The target was a DUF302 domain-containing protein from Streptomyces, possibly a single domain of it. Its site combined strands and loops bearing charged, polar and hydrophobic side chains.

Target sequence: MTAPRTITLSTVDHGNVTVPEPSWCTGHDGQQPGHRVDIVHKGPDIVLGFLGAEVLAAGLAQCPFTTVAGPELGGPTVGVSVYPPGRVLTPVALYDLAATLDTYADRLRALADELTAILAGGEH

The binder was a nanobody (VHH), starting from: QVQLVETGGGLVQPGGSLRLSCTASRFNFNNFAMNWVRQAPGKGLEWLSGIDDRSHYTSYADSVKGRFTISRDNAKNTLYLQMNSLQPDDTAVYFCARAKHPLGPPGLDYIAYWGQGTQVTVSS

In silico complex, binder last:
Amino acid sequence: MTAPRTITLSTVDHGNVTVPEPSWCTGHDGQQPGHRVDIVHKGPDIVLGFLGAEVLAAGLAQCPFTTVAGPELGGPTVGVSVYPPGRVLTPVALYDLAATLDTYADRLRALADELTAILAGGEH
Amino acid sequence: QVQLVETGGGLVQPGGSLRLSCTASRFNFNNFAMNWVRQAPGKGLEWLSGIDDRSHYTSYADSVKGRFTISRDNAKNTLYLQMNSLQPDDTAVYFCARAKHPLGPPGLDYIAYWGQGTQVTVSS
Repeated sequence: MTAPRTITLSTVDHGNVTVPEPSWCTGHDGQQPGHRVDIVHKGPDIVLGFLGAEVLAAGLAQCPFTTVAGPELGGPTVGVSVYPPGRVLTPVALYDLAATLDTYADRLRALADELTAILAGGEH
Repeated sequence: QVQLVETGGGLVQPGGSLRLSCTASRFNFNNFAMNWVRQAPGKGLEWLSGIDDRSHYTSYADSVKGRFTISRDNAKNTLYLQMNSLQPDDTAVYFCARAKHPLGPPGLDYIAYWGQGTQVTVSS
């Protein structure tokens, strides 16, 4: 016996709106009311940190009532919000990003080898 | 209706510092990228800085990089711009601006809402 999770959110333009609350959503507590079209469900972020900086962050996201969405700006379909790009990715696009990051790591190793040679005085 | 109110402008000598604040209301501040934009007398709009909704990513125009620092306090619905090493060319009206869509990127092409602005004057 499992009832769908719902949440009721106050909006500035449609009063109280009751919507499904995905199991992955971290909640809406402490937020001031906004427009219905701007309702967002967000999951927890996974963060790539380096030297005290946050370099990349990604998490599940959904805008259930958006009326304007580009392919890269998200919509009612659940996707993964990624920063810094400010895009919402499909599963295929997210796997492409992962493959791109794998390739980039190889390029960093090559650059580190080049730097090592430079600092050692390199070839003359 | 989205409301953005800038404060903290004023008259300052070259080399001086100011901190601008922008108080946001009537939308869920936590879900939107925010921007600072300025307009010098007789000039077009110049994007200065942007910050994503969770402060994972900040960006700056080359003209202010290293001198200006954008930050936000989501609990207070407030955006900040710390401006150091001010020069006469920084004289302008400074605007707080909100991204068009939740989860969208910062940047001038993505701004939909603006404050009334606050005047900064750097005397020479």

Numbering ran sequentially along each chain, not by an antibody scheme. All structures were predicted, and each effect came from a computed assessment of the interface rather than a measurement.

Asparagine in place of Asp52, in CDR2, had a positive predicted effect and became the baseline. Both side chains rested against the target's Tyr83. Nearby, binder Arg54 gained a hydrogen bond to the target's Gly43 backbone, and binder His56 traded a hydrogen bond with Glu54 for packing against Val47. The benefit may have come from this resettling of the loop.

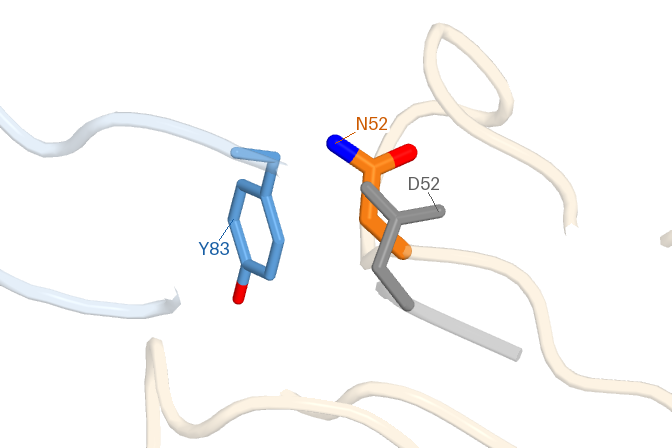
Asparagine (orange) in place of Asp52 (gray), with the target's Tyr83 in blue. Dashes in these pictures mark polar contacts in a single prediction; the text follows the consensus of the predictions, so the two can differ.

Glutamate in place of Asn52 left the modelled interaction about the same, so asparagine stayed. The longer side chain reached the target's Pro84 as well as Tyr83, but CDR1 lost contacts, perhaps cancelling the gain. A negative charge was evidently tolerable here.

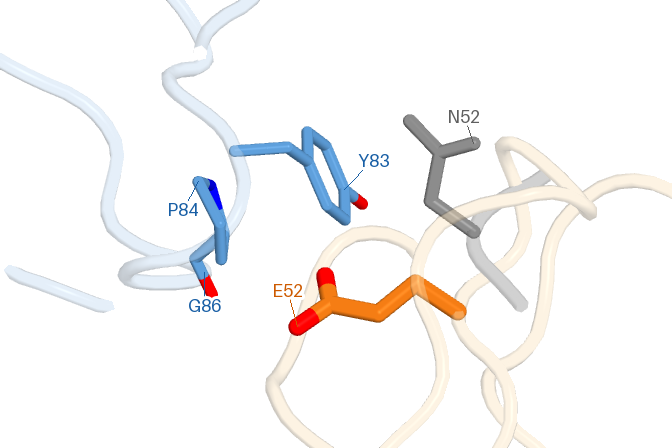
Glutamate in place of Asn52, with target Tyr83, Pro84 and Gly86.

The design with histidine in place of Arg54, in CDR2, underperformed in silico. Arginine had lain against the target's Lys42, despite their like charges, and hydrogen-bonded to the Gly43 backbone. Histidine engaged target Asp45 and Tyr83 instead, while binder His56 lost its own bond to Asp45, suggesting that the histidines competed for it.

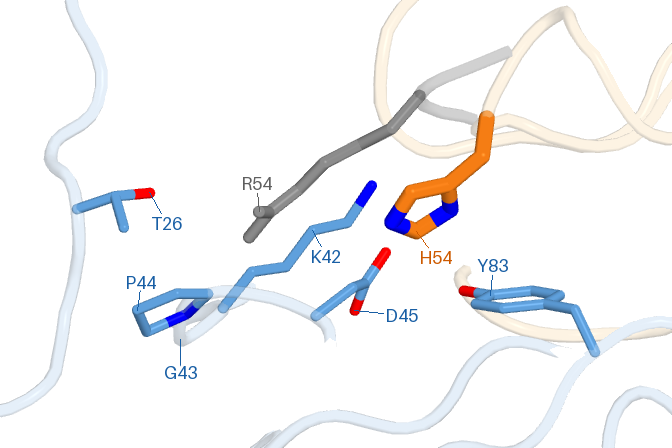
Histidine in place of Arg54, with target Lys42, Gly43, Asp45 and Tyr83.

With phenylalanine in place of Pro106, in CDR3, the modelled interaction got stronger, and the swap was kept. Proline had only grazed the target's Tyr83, whereas phenylalanine packed against it, plausibly covering more of that aromatic ring. Binder Tyr57 also picked up contacts with target Glu54 and Val55.

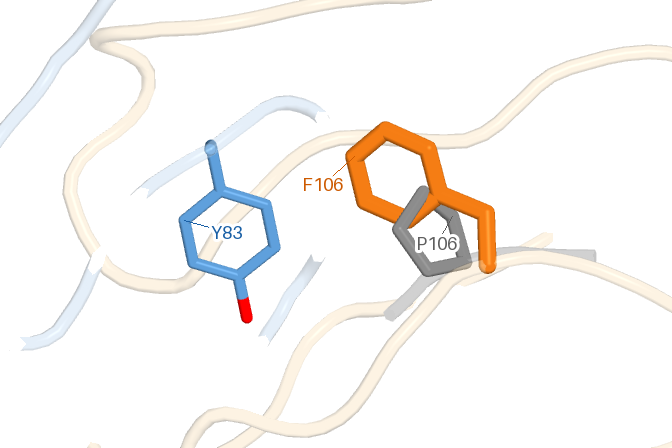
Phenylalanine in place of Pro106, with target Tyr83.

On this baseline, aspartate in place of Asn52 had a negative predicted effect. It still met the target's Tyr83 but brought its carboxylate close to target Asp45. The short side chain may have held its charge in an awkward spot that glutamate could escape.

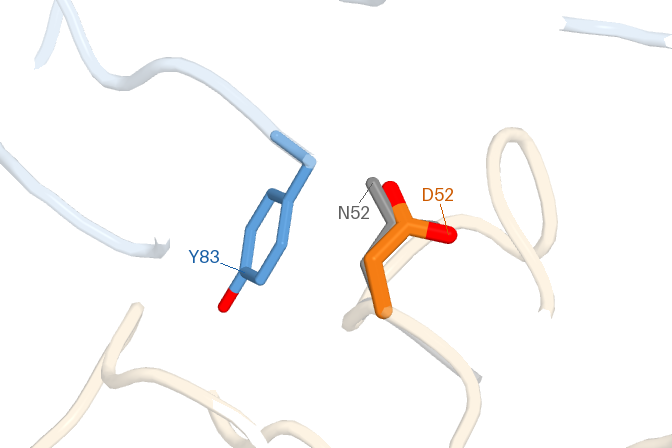
Aspartate in place of Asn52, with target Tyr83.

Tyrosine in place of Asn28, in CDR1, outperformed the baseline in silico and was carried forward. Asparagine had engaged only the target's Gln31. Tyrosine lay along target Gln31 through Gly34, reached Asp38 and Ile39, and hydrogen-bonded to the Ser10 backbone. A broad ring with a polar tip appeared to suit this loop surface.

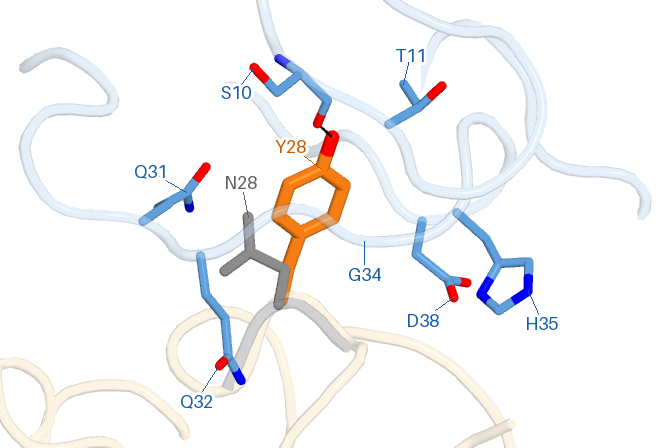
Tyrosine in place of Asn28, with target Ser10, Gln31, Gln32, Gly34 and Asp38.

Serine in place of Phe29, also in CDR1, made the modelled interaction weaker. Either residue merely brushed the target's Gln32, so direct contacts did not explain the result. Phenylalanine here commonly points into the nanobody core and may have supported the loop.

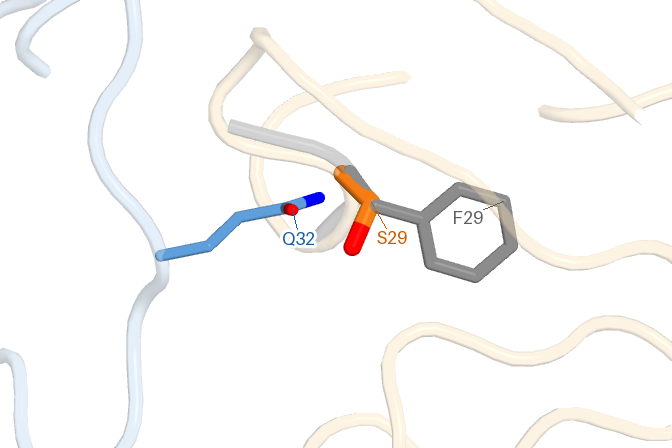
Serine in place of Phe29, with target Gln32.

For tryptophan in place of Asp53, in CDR2, the predicted effect was strongly negative. Aspartate had formed a salt bridge with the target's Lys42. The bulky, neutral indole leaned on Lys42 and Tyr83 instead, apparently a poor substitute for the charge pair.

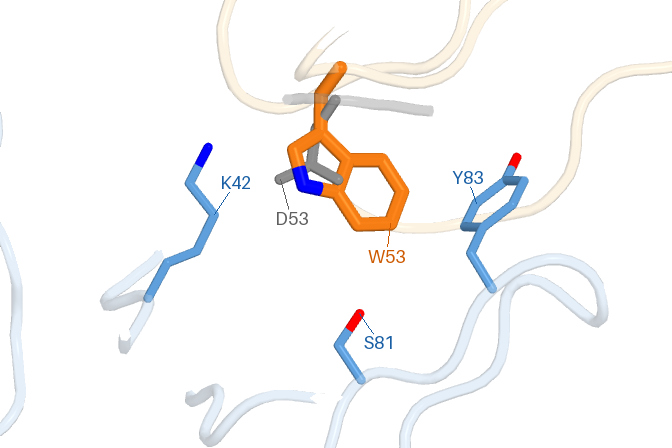
Tryptophan in place of Asp53, with target Lys42, Ser81 and Tyr83.

Glutamine in place of Asn30, in CDR1, performed on a par with the baseline in silico and was not adopted. The longer amide moved its hydrogen bond from the target's Gln31 to the backbone of target Asp29, while the main-chain bond to Lys42 persisted. This looked like an even exchange.

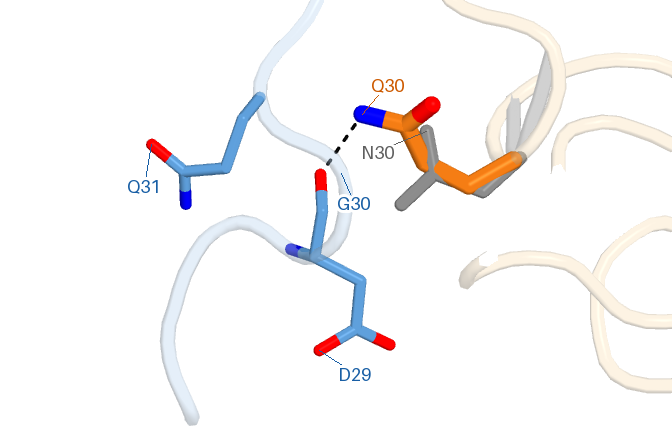
Glutamine in place of Asn30, with target Asp29, Gly30 and Gln31.

The modelled interaction got much weaker with lysine in place of Tyr28. Lysine still touched target Gln31 through Pro33 but gave up Gly34, Asp38, Ile39 and the bond to Ser10. Binder Ala24 and Phe27 also lost their backbone bonds to target Gln32, suggesting that a flexible, charged chain both covered less surface and unsettled the loop.

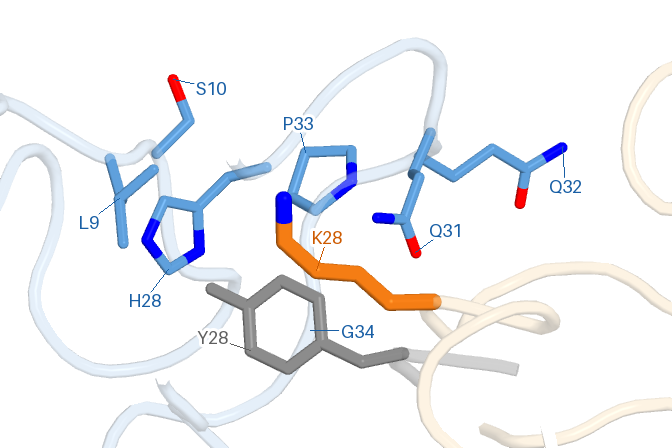
Lysine in place of Tyr28, with target Ser10 and Gln31 through Gly34.

Threonine in place of Leu103, in CDR3, underperformed in silico. The backbone hydrogen bond to the target's Tyr83 survived, but packing against Val40 disappeared. Threonine was probably too short and polar to cover that hydrophobic spot.

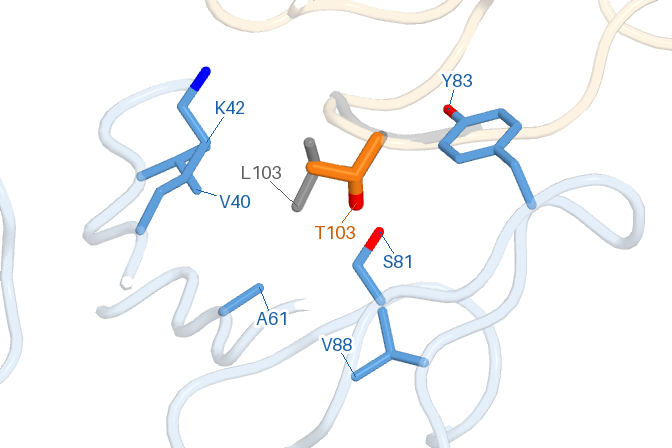
Threonine in place of Leu103, with target Val40, Lys42 and Tyr83.

Leucine in place of Phe29 had a large negative predicted effect. Leucine made no stable contact with the target, binder Ala24 and Phe27 lost their bonds to target Gln32, and binder Tyr28 lost its bond to Ser10. This fitted a role for phenylalanine in shaping CDR1, which hydrophobicity alone seemed unable to fill.

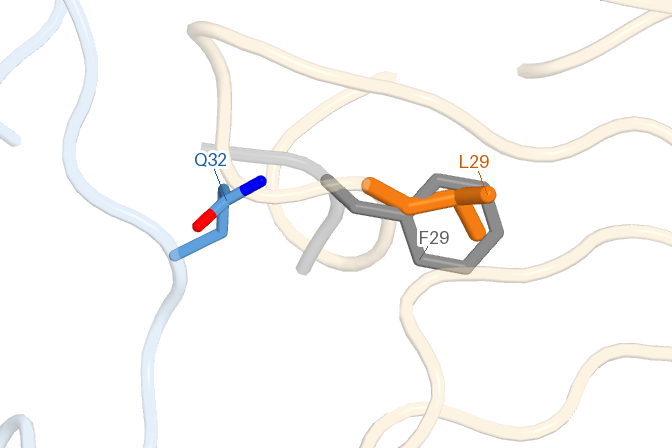
Leucine in place of Phe29, with target Gln32.

With glycine in place of Arg26, in CDR1, the predicted effect was neutral, and arginine stayed. Both residues only skimmed the target's Val12 and Gln32 through His35, so the long, charged side chain seemed to contribute little.

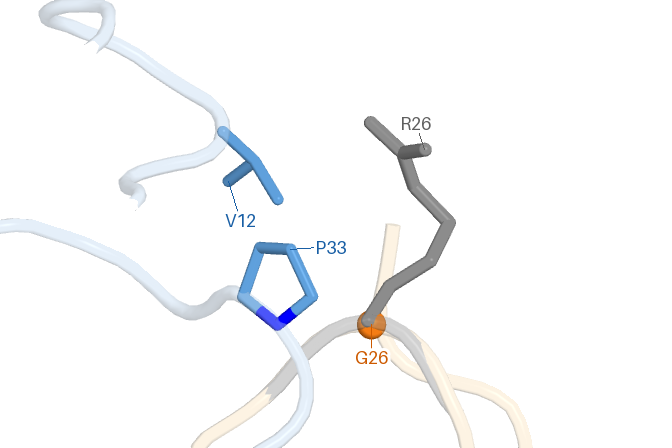
Glycine in place of Arg26, with target Val12 and Pro33.

Aspartate in place of Asn52, now on the baseline carrying Tyr28, made the modelled interaction weaker. Its packing against the target's Tyr83 remained, but binder Tyr57 came away from target Glu54 and Tyr83. No close approach to Asp45 appeared this time, so a shift in CDR2 seemed a better general explanation than repulsion alone.

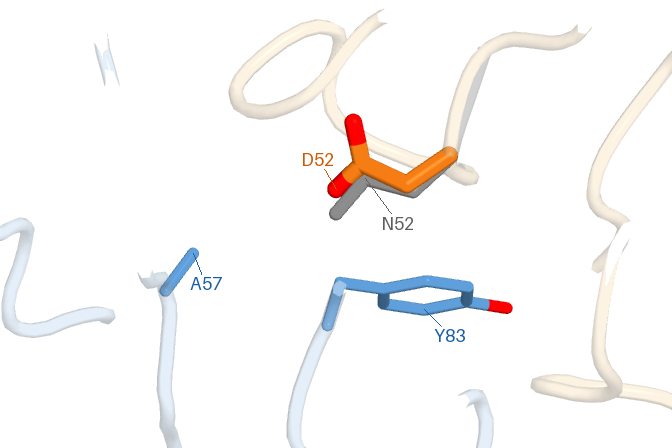
Aspartate in place of Asn52, with target Ala57 and Tyr83.

Phenylalanine in place of Leu103 roughly matched the baseline in silico, and leucine was retained. The ring kept the contacts with target Val40 and Tyr83 and added Lys42, Ala61, Cys63, Ser81 and Val88. Hydrogen bonds rearranged in CDR1, where binder Asn31 let go of target Lys42, which may have offset the extra packing.

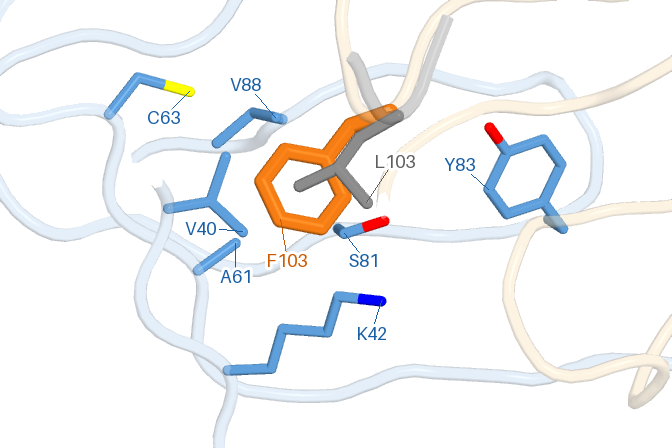
Phenylalanine in place of Leu103, with target Val40, Ala61, Cys63, Tyr83 and Val88.

The best design overall combined tyrosine in place of Asn28, asparagine in place of Asp52 and phenylalanine in place of Pro106. It far outperformed the start in silico, and its interface was predicted with confidence.

Final sequence: QVQLVETGGGLVQPGGSLRLSCTASRFYFNNFAMNWVRQAPGKGLEWLSGINDRSHYTSYADSVKGRFTISRDNAKNTLYLQMNSLQPDDTAVYFCARAKHPLGPFGLDYIAYWGQGTQVTVSS

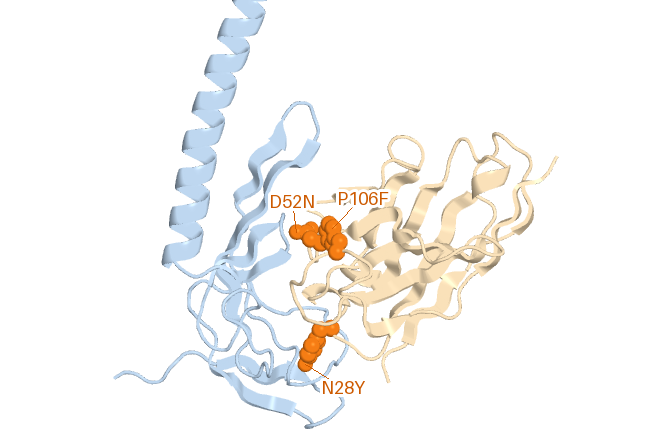
The final complex, with the target pale blue, the binder pale orange and the side chains that differ from the start as orange spheres.

The predictions favored a binder that covered the target's Gln31 to Ile39 loop, paired with its Lys42 and surrounded its Tyr83. On the binder, that meant tyrosine at 28 for broad packing and a hydrogen bond, phenylalanine at 29 as a likely loop support, aspartate at 53 for the salt bridge, arginine at 54 to reach the target's backbone, and phenylalanine at 106 for aromatic packing. Position 103 accepted either large hydrophobic side chain, leucine or phenylalanine, and position 52 accepted asparagine or glutamate, while 26 and 30 tolerated the swaps tried. The predictions disfavored aspartate at 52, histidine at 54, threonine at 103 and serine at 29, and weighed most heavily against lysine at 28, leucine at 29 and tryptophan at 53.